Interviewer: The target is a DUF4440 domain-containing protein from Chitinophaga: MKKCLLVIGFCLFVMNSFSQSAPDTDTKDFEQFWSKWQTAIVKKDFNTVSQYIDFPLVVKKGEGTNSVMTVARKDFTIFFKQFLDQPAPGTPGENRFATLKGKKLLDEEDRMWIEKELATVGDFEFQKVDGKWKLIYIYDIPTETFAGK

The starting minibinder is: MPEHIKAAQEIKEEAKAKGLSEEELFNKLVEAFEYFKGRINKHELKRFIYEAAKAMEANGLPYELLVEALKAQL

Co-folded model of the target and the binder:
């Protein structure tokens, strides 16, 4: 038996204090926010979208790298338009905008990643900041997203 | 089919065929997760965690401790 199994068993004990399933009301609270978030993006109302961001926005660039960048409020609209034009991971023939347009409702897999004050949907990570849901991270941006654009 | 999704599904079917215990299935899924950690991005690791939960469920086993363990290592 590998020693890493013992380490994971120990981590389970420690992590049970931090990893709780959200009550139904907390899940519905995030789902109401998601509806507003998704609607603003579909309408391309980037002023409204930017109100849901905890600036500076942290963006993880590239696969298998620890490179991060930040996006200031003044740069967000240009950045986010380019992000929405990227090919969607795991969905051939769609950009991220098309995938988001089709995800008005969250599904069972999405709800697995909704907690009281932290939620992940796709490459978006949200956290409650002063009682309001805010986007804090975007993950897995291809390295060339801003190259030559 | 992505390699990590295929692996989770193969472990699910092996568990059914061999009647693996909860501990045996848990350990196989953790080992697969550790193999893919550092090899695929966080988004695809989250897809693996969902498939791992479905593997436990398909074998009539509770999955909450597995999911919490894998989330902690993400």
């Amino acid at each position: 038996m590998k020693k890493c199994l013992l380490v994971i068993g120990f981590c389970l004990f420690v992590m049970n204090s931090f990893s709780q399933s959200a009550p139904d009301t907390d899940t519905k609270d995030f789902e109401q926010f998601w509806s507003k978030w998704q609607t603003a993006i579909v309408k391309k109302d980037f002023n409204t979208v930017s109100q849901y961001i905890d600036f500076p926005l942290v963006v993880k660039k590239g696969e298998g790298t620890n490179s991060v960048m930040t996006v200031a409020r003044k740069d967000f609209t240009i950045f986010f338009k380019q992000f929405l034009d990227q090919p969607a991971p795991g969905t051939p023939g769609e950009n991220r905008f098309a995938t988001l347009k089709g995800k008005k409702l969250l599904d069972e897999e999405d709800r697995m990643w909704i907690e009281k004050e932290l939620a992940t949907v796709g490459d978006f990570e949200f956290q409650k900041v002063d009682g309001k849901w805010k986007l804090i991270y975007i993950y897995d941006i291809p390295t060339e997203t801003f190259a030559g654009k | 089919m992505p390699e990590h999704i295929k692996a989770a599904q193969e472990i699910k079917e092996e568990a059914k065929a061999k009647g693996l215990s909860e501990e045996e299935l848990f350990n196989k899924l953790v080992e697969a997760f550790e193999y893919f950690k550092g090899r695929i991005n966080k988004h695809e690791l989250k897809r693996f965690i969902y498939e791992a939960a479905k593997a436990m469920e398909a074998n009539g086993l509770p999955y909450e401790l597995l999911v919490e363990a894998l989330k902690a290592q993400l």

Designer: Every structure and binding outcome here comes from prediction, not measurement.

Interviewer: What does Glu31Leu + Lys46Arg do to the binder?

Designer: It is predicted to bind about as well, so the starting design remains the incumbent. On helix 3, Arg46 still lies against target Trp113, but packs on target Thr120 where lysine makes a hydrogen bond. Position 31 has little contact either way.

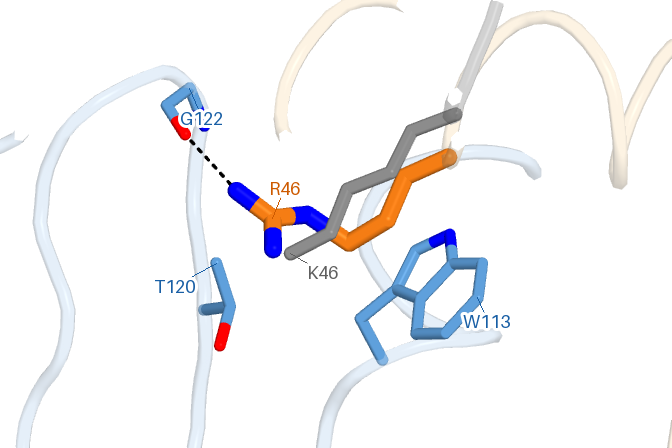
Lys46Arg beside target Trp113 and Thr120, with the old side chain gray, the new one orange and target residues blue. Throughout, dashed lines are the polar contacts of just the one model drawn; the text goes by what most predictions agree on, which may be fewer bonds.

Interviewer: And Lys42Met + Tyr50Glu + Lys54Gly?

Designer: A predicted loss, with no reliable placement. In the incumbent's helix 3, Lys42 hydrogen-bonds to target Tyr139, Tyr50 rests on target Glu108, Glu109 and Met112, and Lys54 forms a salt bridge with that Glu108. Adding an acid and removing a base probably suits this acidic patch poorly.

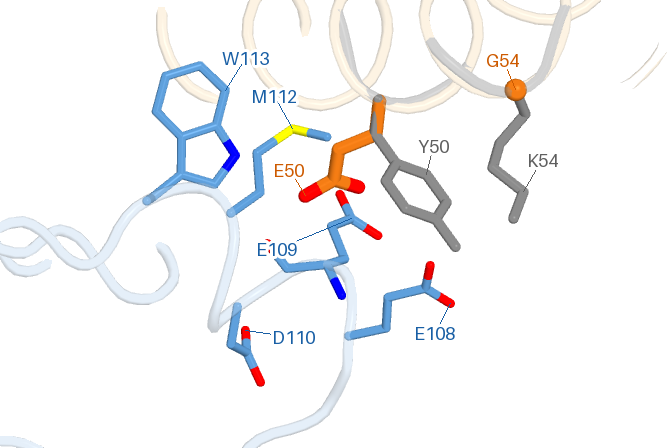
Tyr50Glu + Lys54Gly overlaid on the incumbent's pose, near target Glu108, Glu109 and Met112.

Interviewer: What about Lys46Tyr + Arg47Tyr?

Designer: The pair is computed to be unfavorable, and its pose is uncertain. Lys46 normally bonds to target Thr120, while Arg47 grazes target Glu109. The rigid rings may fit badly, and they remove positive charge near an acidic surface.

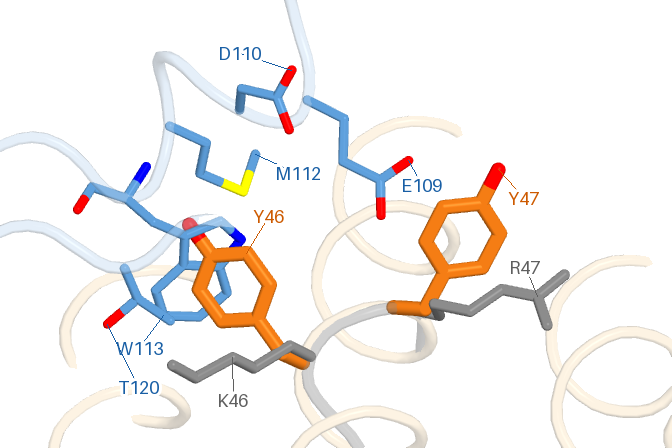
Lys46Tyr + Arg47Tyr overlaid on the incumbent's pose, near target Glu109, Trp113 and Thr120.

Interviewer: How does Glu34Ser + Lys71Arg + Ala72Glu fare?

Designer: It is predicted to bind worse. Of the original residues, only Lys71 on helix 4 holds the target, through the Met112 backbone, the Trp113 ring and a salt bridge with Glu115. Arginine's broader tip may fit less well, but without a dependable pose the other changes remain suspects too.

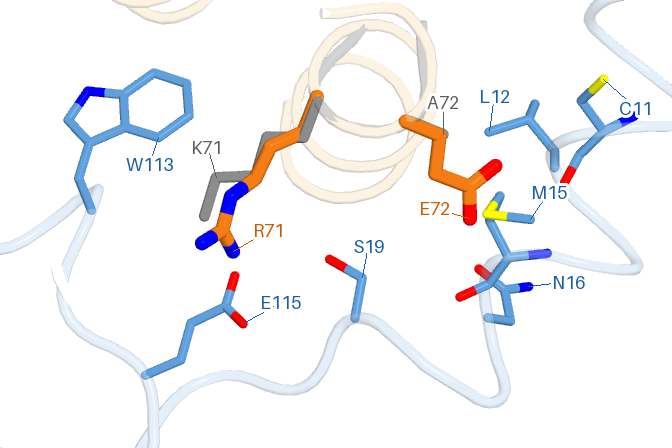
Lys71Arg + Ala72Glu overlaid on the incumbent's pose, with target Met15, Trp113 and Glu115.

Interviewer: And Asn41Ser + Arg47Tyr?

Designer: This variant is a predicted loss, its contacts unresolved. The binder's loop residue Asn41 sits against target Glu63 and Asp140, which serine may be too short to reach. Losing Arg47's charge near target Glu109 could also matter.

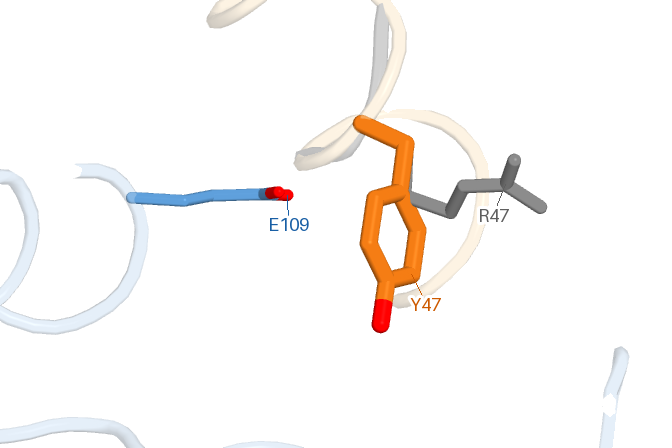
Arg47Tyr overlaid on the incumbent's pose, beside target Glu109.

Interviewer: What comes of His4Gln + Asn27Glu?

Designer: Predicted binding is essentially unchanged, and the incumbent stays. Position 4 on helix 1 makes no lasting contact, and position 27 on helix 2 gives up only a brush with target Leu5. The pose shifts, opening Lys71's salt bridge to target Glu115 at no evident cost.

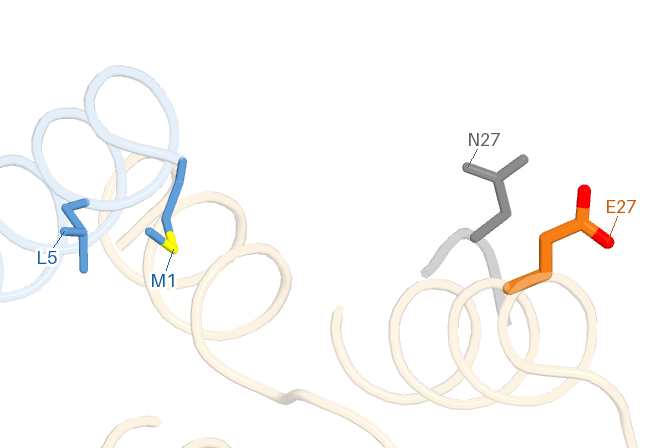
Asn27Glu with target Met1 and Leu5.

Interviewer: What about Arg39His + Asn41Gln?

Designer: It is predicted to bind better and becomes the incumbent. Loop position 39 holds nothing before or after, and Gln41 only skims the target around Glu63 and Asp140. As the binder shifts, Tyr50 gains a hydrogen bond to target Glu108, while His43 leaves target Gly122 and Lys71 loses its salt bridge. These contacts don't clearly explain the gain.

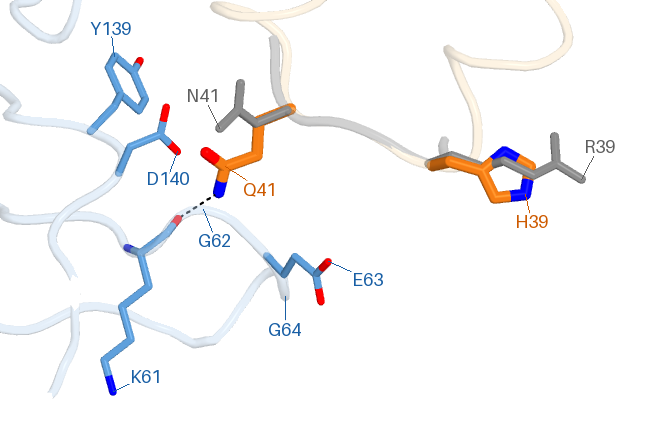
Arg39His + Asn41Gln near target Glu63, Tyr139 and Asp140, with the old binder overlaid on the new pose.

Interviewer: And His43Trp + Lys71Ile?

Designer: A large predicted loss, without a trustworthy pose. In the incumbent, His43 on helix 3 touches target Tyr139 and hydrogen-bonds to target Asp140, while Lys71 lies on target Trp113. Tryptophan may crowd the first site, and branched isoleucine may lack the reach for the second.

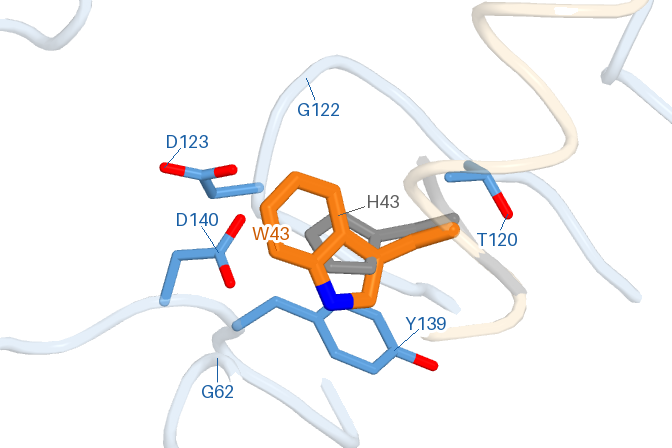
His43Trp overlaid on the incumbent's pose, near target Gly122, Tyr139 and Asp140.

Interviewer: How about Gln41Asp + Arg47Tyr + Lys54Arg?

Designer: It is computed to be unfavorable, and its placement is unclear. Arginine could in principle preserve Lys54's bridge to target Glu108. The other changes make the binder more negative near target Glu63, Asp140 and Glu109, a plausible cause.

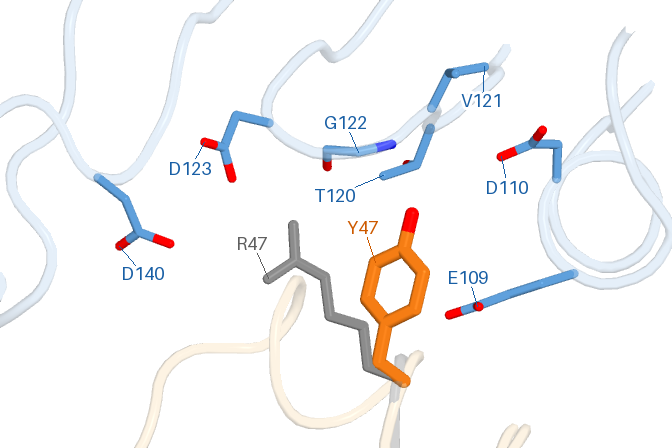
Arg47Tyr overlaid on the incumbent's pose, with target Glu109, Asp123 and Asp140.

Interviewer: What does Ala53Glu + Glu68Asp do?

Designer: The variant is predicted to bind far worse. Ala53 on helix 3 just reaches target Met112, and Glu68 on helix 4 brushes target Met15 and Ser19. The new contacts are unknown, but a larger, charged residue at 53 may be hard to accommodate beside that nonpolar Met112.

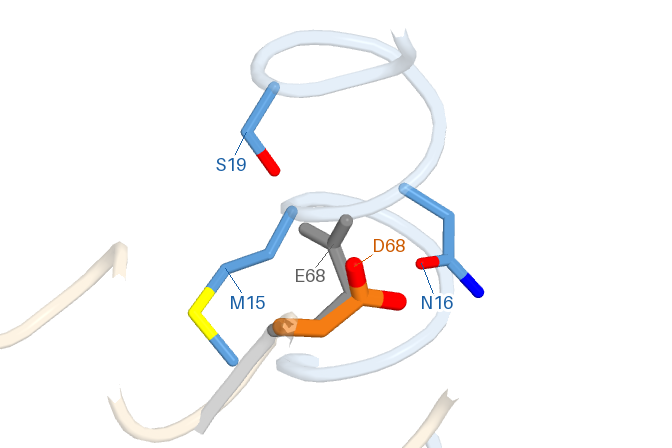
Glu68Asp overlaid on the incumbent's pose, near target Met15, Asn16 and Ser19.

Interviewer: And Lys46Glu + Tyr50Leu?

Designer: That is computed to be strongly unfavorable, with no settled pose. Glutamate reverses the charge of a residue that contacts target Trp113 and Thr120. Leucine lacks both Tyr50's ring and the hydroxyl that bonds to target Glu108. Either change could undermine helix 3's hold.

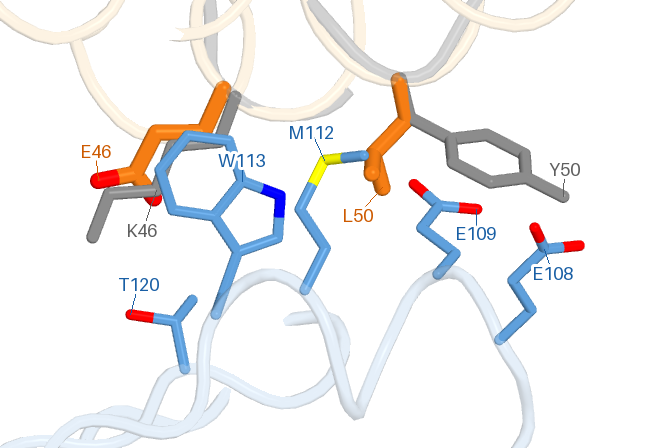
Lys46Glu + Tyr50Leu overlaid on the incumbent's pose, near target Glu108, Trp113 and Thr120.

Interviewer: What about Tyr50Arg + Lys54Met + Leu65Val?

Designer: The predicted loss is large, and the binder cannot be placed reliably. Arginine might seem suited to target Glu108 and Glu109, but it replaces Tyr50's aromatic surface, and methionine cannot form Lys54's salt bridge. Leu65 on helix 4 merely grazes target Leu12, though valine could weaken that helix.

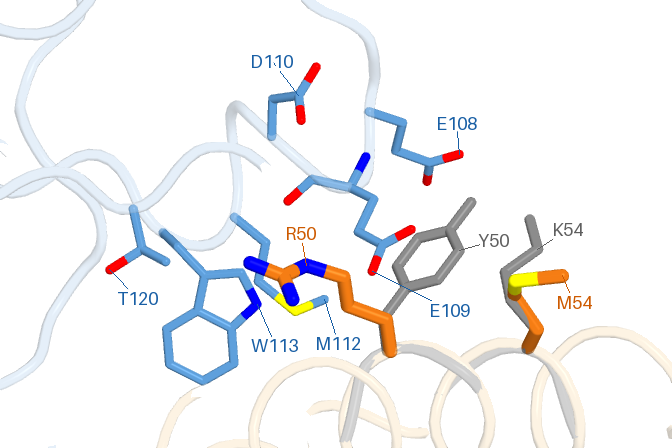
Tyr50Arg + Lys54Met overlaid on the incumbent's pose, near target Glu108, Glu109 and Met112.

Interviewer: How does Ile49Leu + Leu65Arg fare?

Designer: It is predicted to bind much worse, with an uncertain pose. Ile49 on helix 3 packs against target Trp113, where even an isomer may fit differently. Arg65 also brings charge to a position near nonpolar target Leu12, so the cause is ambiguous.

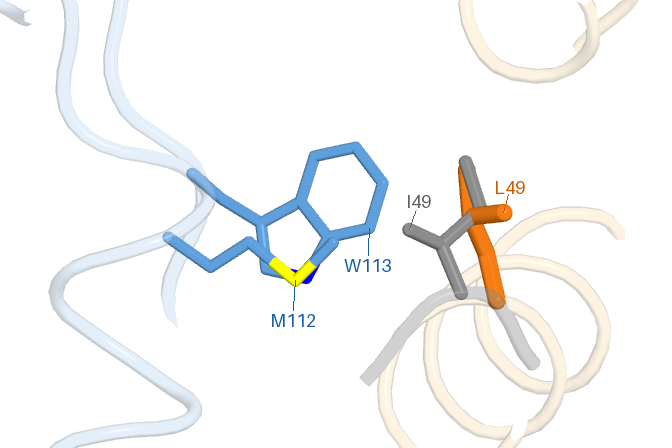
Ile49Leu beside target Met112 and Trp113.

Interviewer: And His39Arg + Lys42Pro + His43Val?

Designer: A large predicted gain makes this the incumbent. Positions 39 and 42 previously have no stable contact. In the shifted pose, the restored Arg39 meets target Lys149, and Pro42 packs on target Tyr139 and Ile141. Val43 trades histidine's contacts for target Pro89, Gly122 and Asp123. Gln41 now bonds to the backbone of target Ile141 and rests on target Phe146. Proline often suits a helix's first turn, and compact nonpolar residues may let this end sit closer, though no single change can be credited.

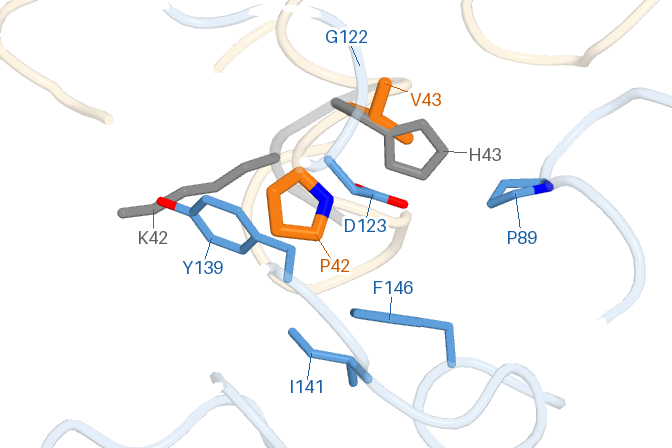
Lys42Pro + His43Val near target Pro89, Tyr139 and Ile141, with the old binder overlaid on the new pose.

Interviewer: What comes of Glu68Thr + Leu74Met?

Designer: It is computed to be favorable, and both changes carry forward. The contacts don't explain why. Position 68 has no persistent partner either way, and terminal Met74 gives up leucine's packing on target Trp113. The binder also loses contacts with target Met15 and Ser19, and its Glu57 approaches the like-charged target Glu108.

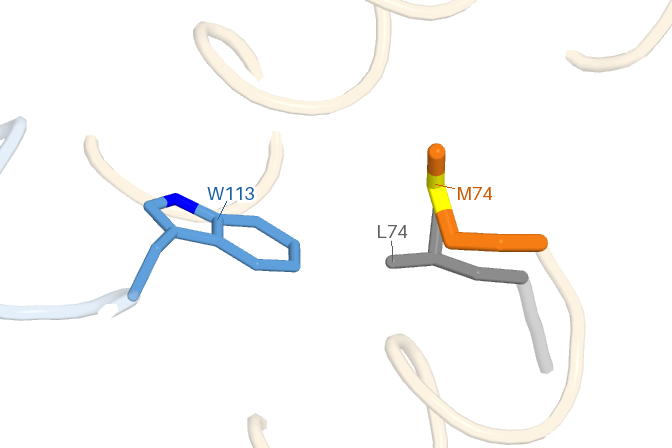
Leu74Met with target Trp113.

Interviewer: How about Gln41Phe + Arg47Val?

Designer: This variant is predicted to bind worse. Phe41 keeps the packing on target Pro89 and Phe146 and adds target Thr143, but cannot make glutamine's hydrogen bond to the target backbone. Val47 scarcely reaches target Glu109, which Arg47 lies against. The added nonpolar contact apparently fails to repay those losses.

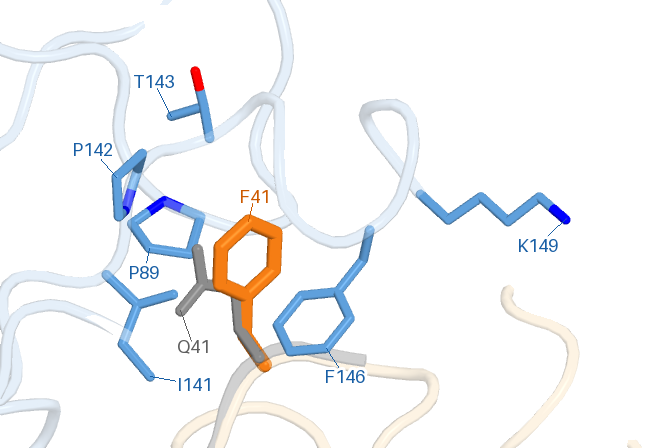
Gln41Phe among target Pro89, Ile141, Thr143 and Phe146.

Interviewer: And Arg47Tyr + Lys71Leu?

Designer: It is computed to be very unfavorable, with no dependable pose. In this incumbent, Lys71 again bonds to the backbone of target Met112 and pairs with target Glu115, and leucine can do neither. Tyr47 also removes a positive charge beside target Glu109, so both may contribute.

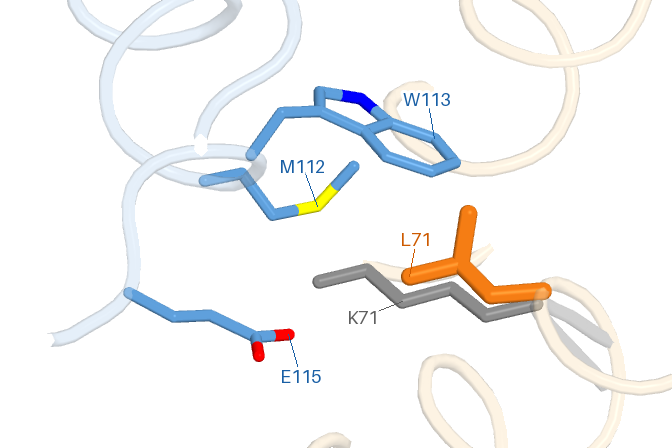
Lys71Leu overlaid on the incumbent's pose, near target Met112, Trp113 and Glu115.

Interviewer: What does Lys54Leu + Lys71His do?

Designer: It brings a large predicted loss and leaves the placement in doubt. These lysines form salt bridges with target Glu108 and Glu115, respectively. Leucine is uncharged and histidine is shorter and mostly neutral, so both bridges probably disappear.

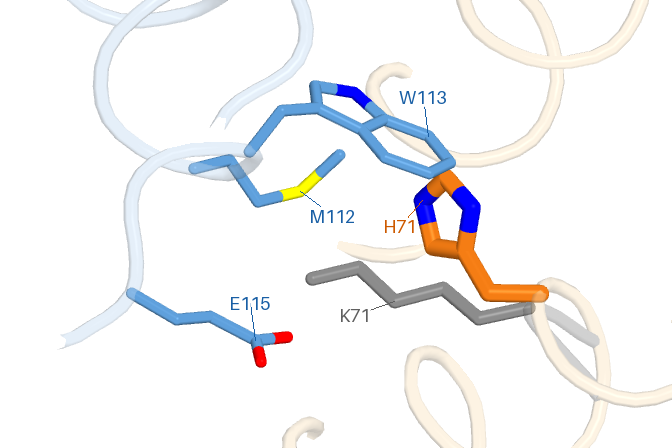
Lys71His overlaid on the incumbent's pose, near target Met112, Trp113 and Glu115.

Interviewer: Which design is best overall?

Designer: The one carrying Asn41Gln + Lys42Pro + His43Val + Glu68Thr + Leu74Met. It is predicted to bind far better than the start, with a confidently modelled interface: MPEHIKAAQEIKEEAKAKGLSEEELFNKLVEAFEYFKGRIQPVELKRFIYEAAKAMEANGLPYELLVTALKAQM

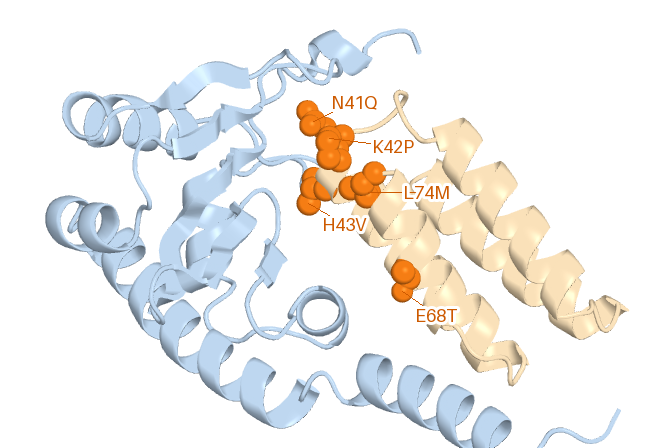
The final complex, with the target pale blue, the binder pale orange and side chains that differ from the start as orange spheres.

Interviewer: What does this target want from a binder?

Designer: The predictions favor packing around target Met112 and Trp113, flanked by positive charges for the nearby glutamates. On the binder, that means nonpolar Ile49 and Val67, Tyr50's ring and hydroxyl, and a long basic residue at 46, where arginine appears tolerated. Arg47, Lys54 and Lys71 face target Glu109, Glu108 and Glu115, respectively.

Where helix 3 begins, they favor Gln41 hydrogen-bonding to the backbone of target Ile141, followed by compact Pro42 and Val43 against the target surface around Tyr139 and Pro89.

They disfavor variants that put acids at binder positions 41, 46, 50 or 53, put large aromatics at 41, 43, 46 or 47, or replace Ile49, Tyr50, Lys54 or Lys71. Since every variant combines changes, each preference for a single position remains an inference.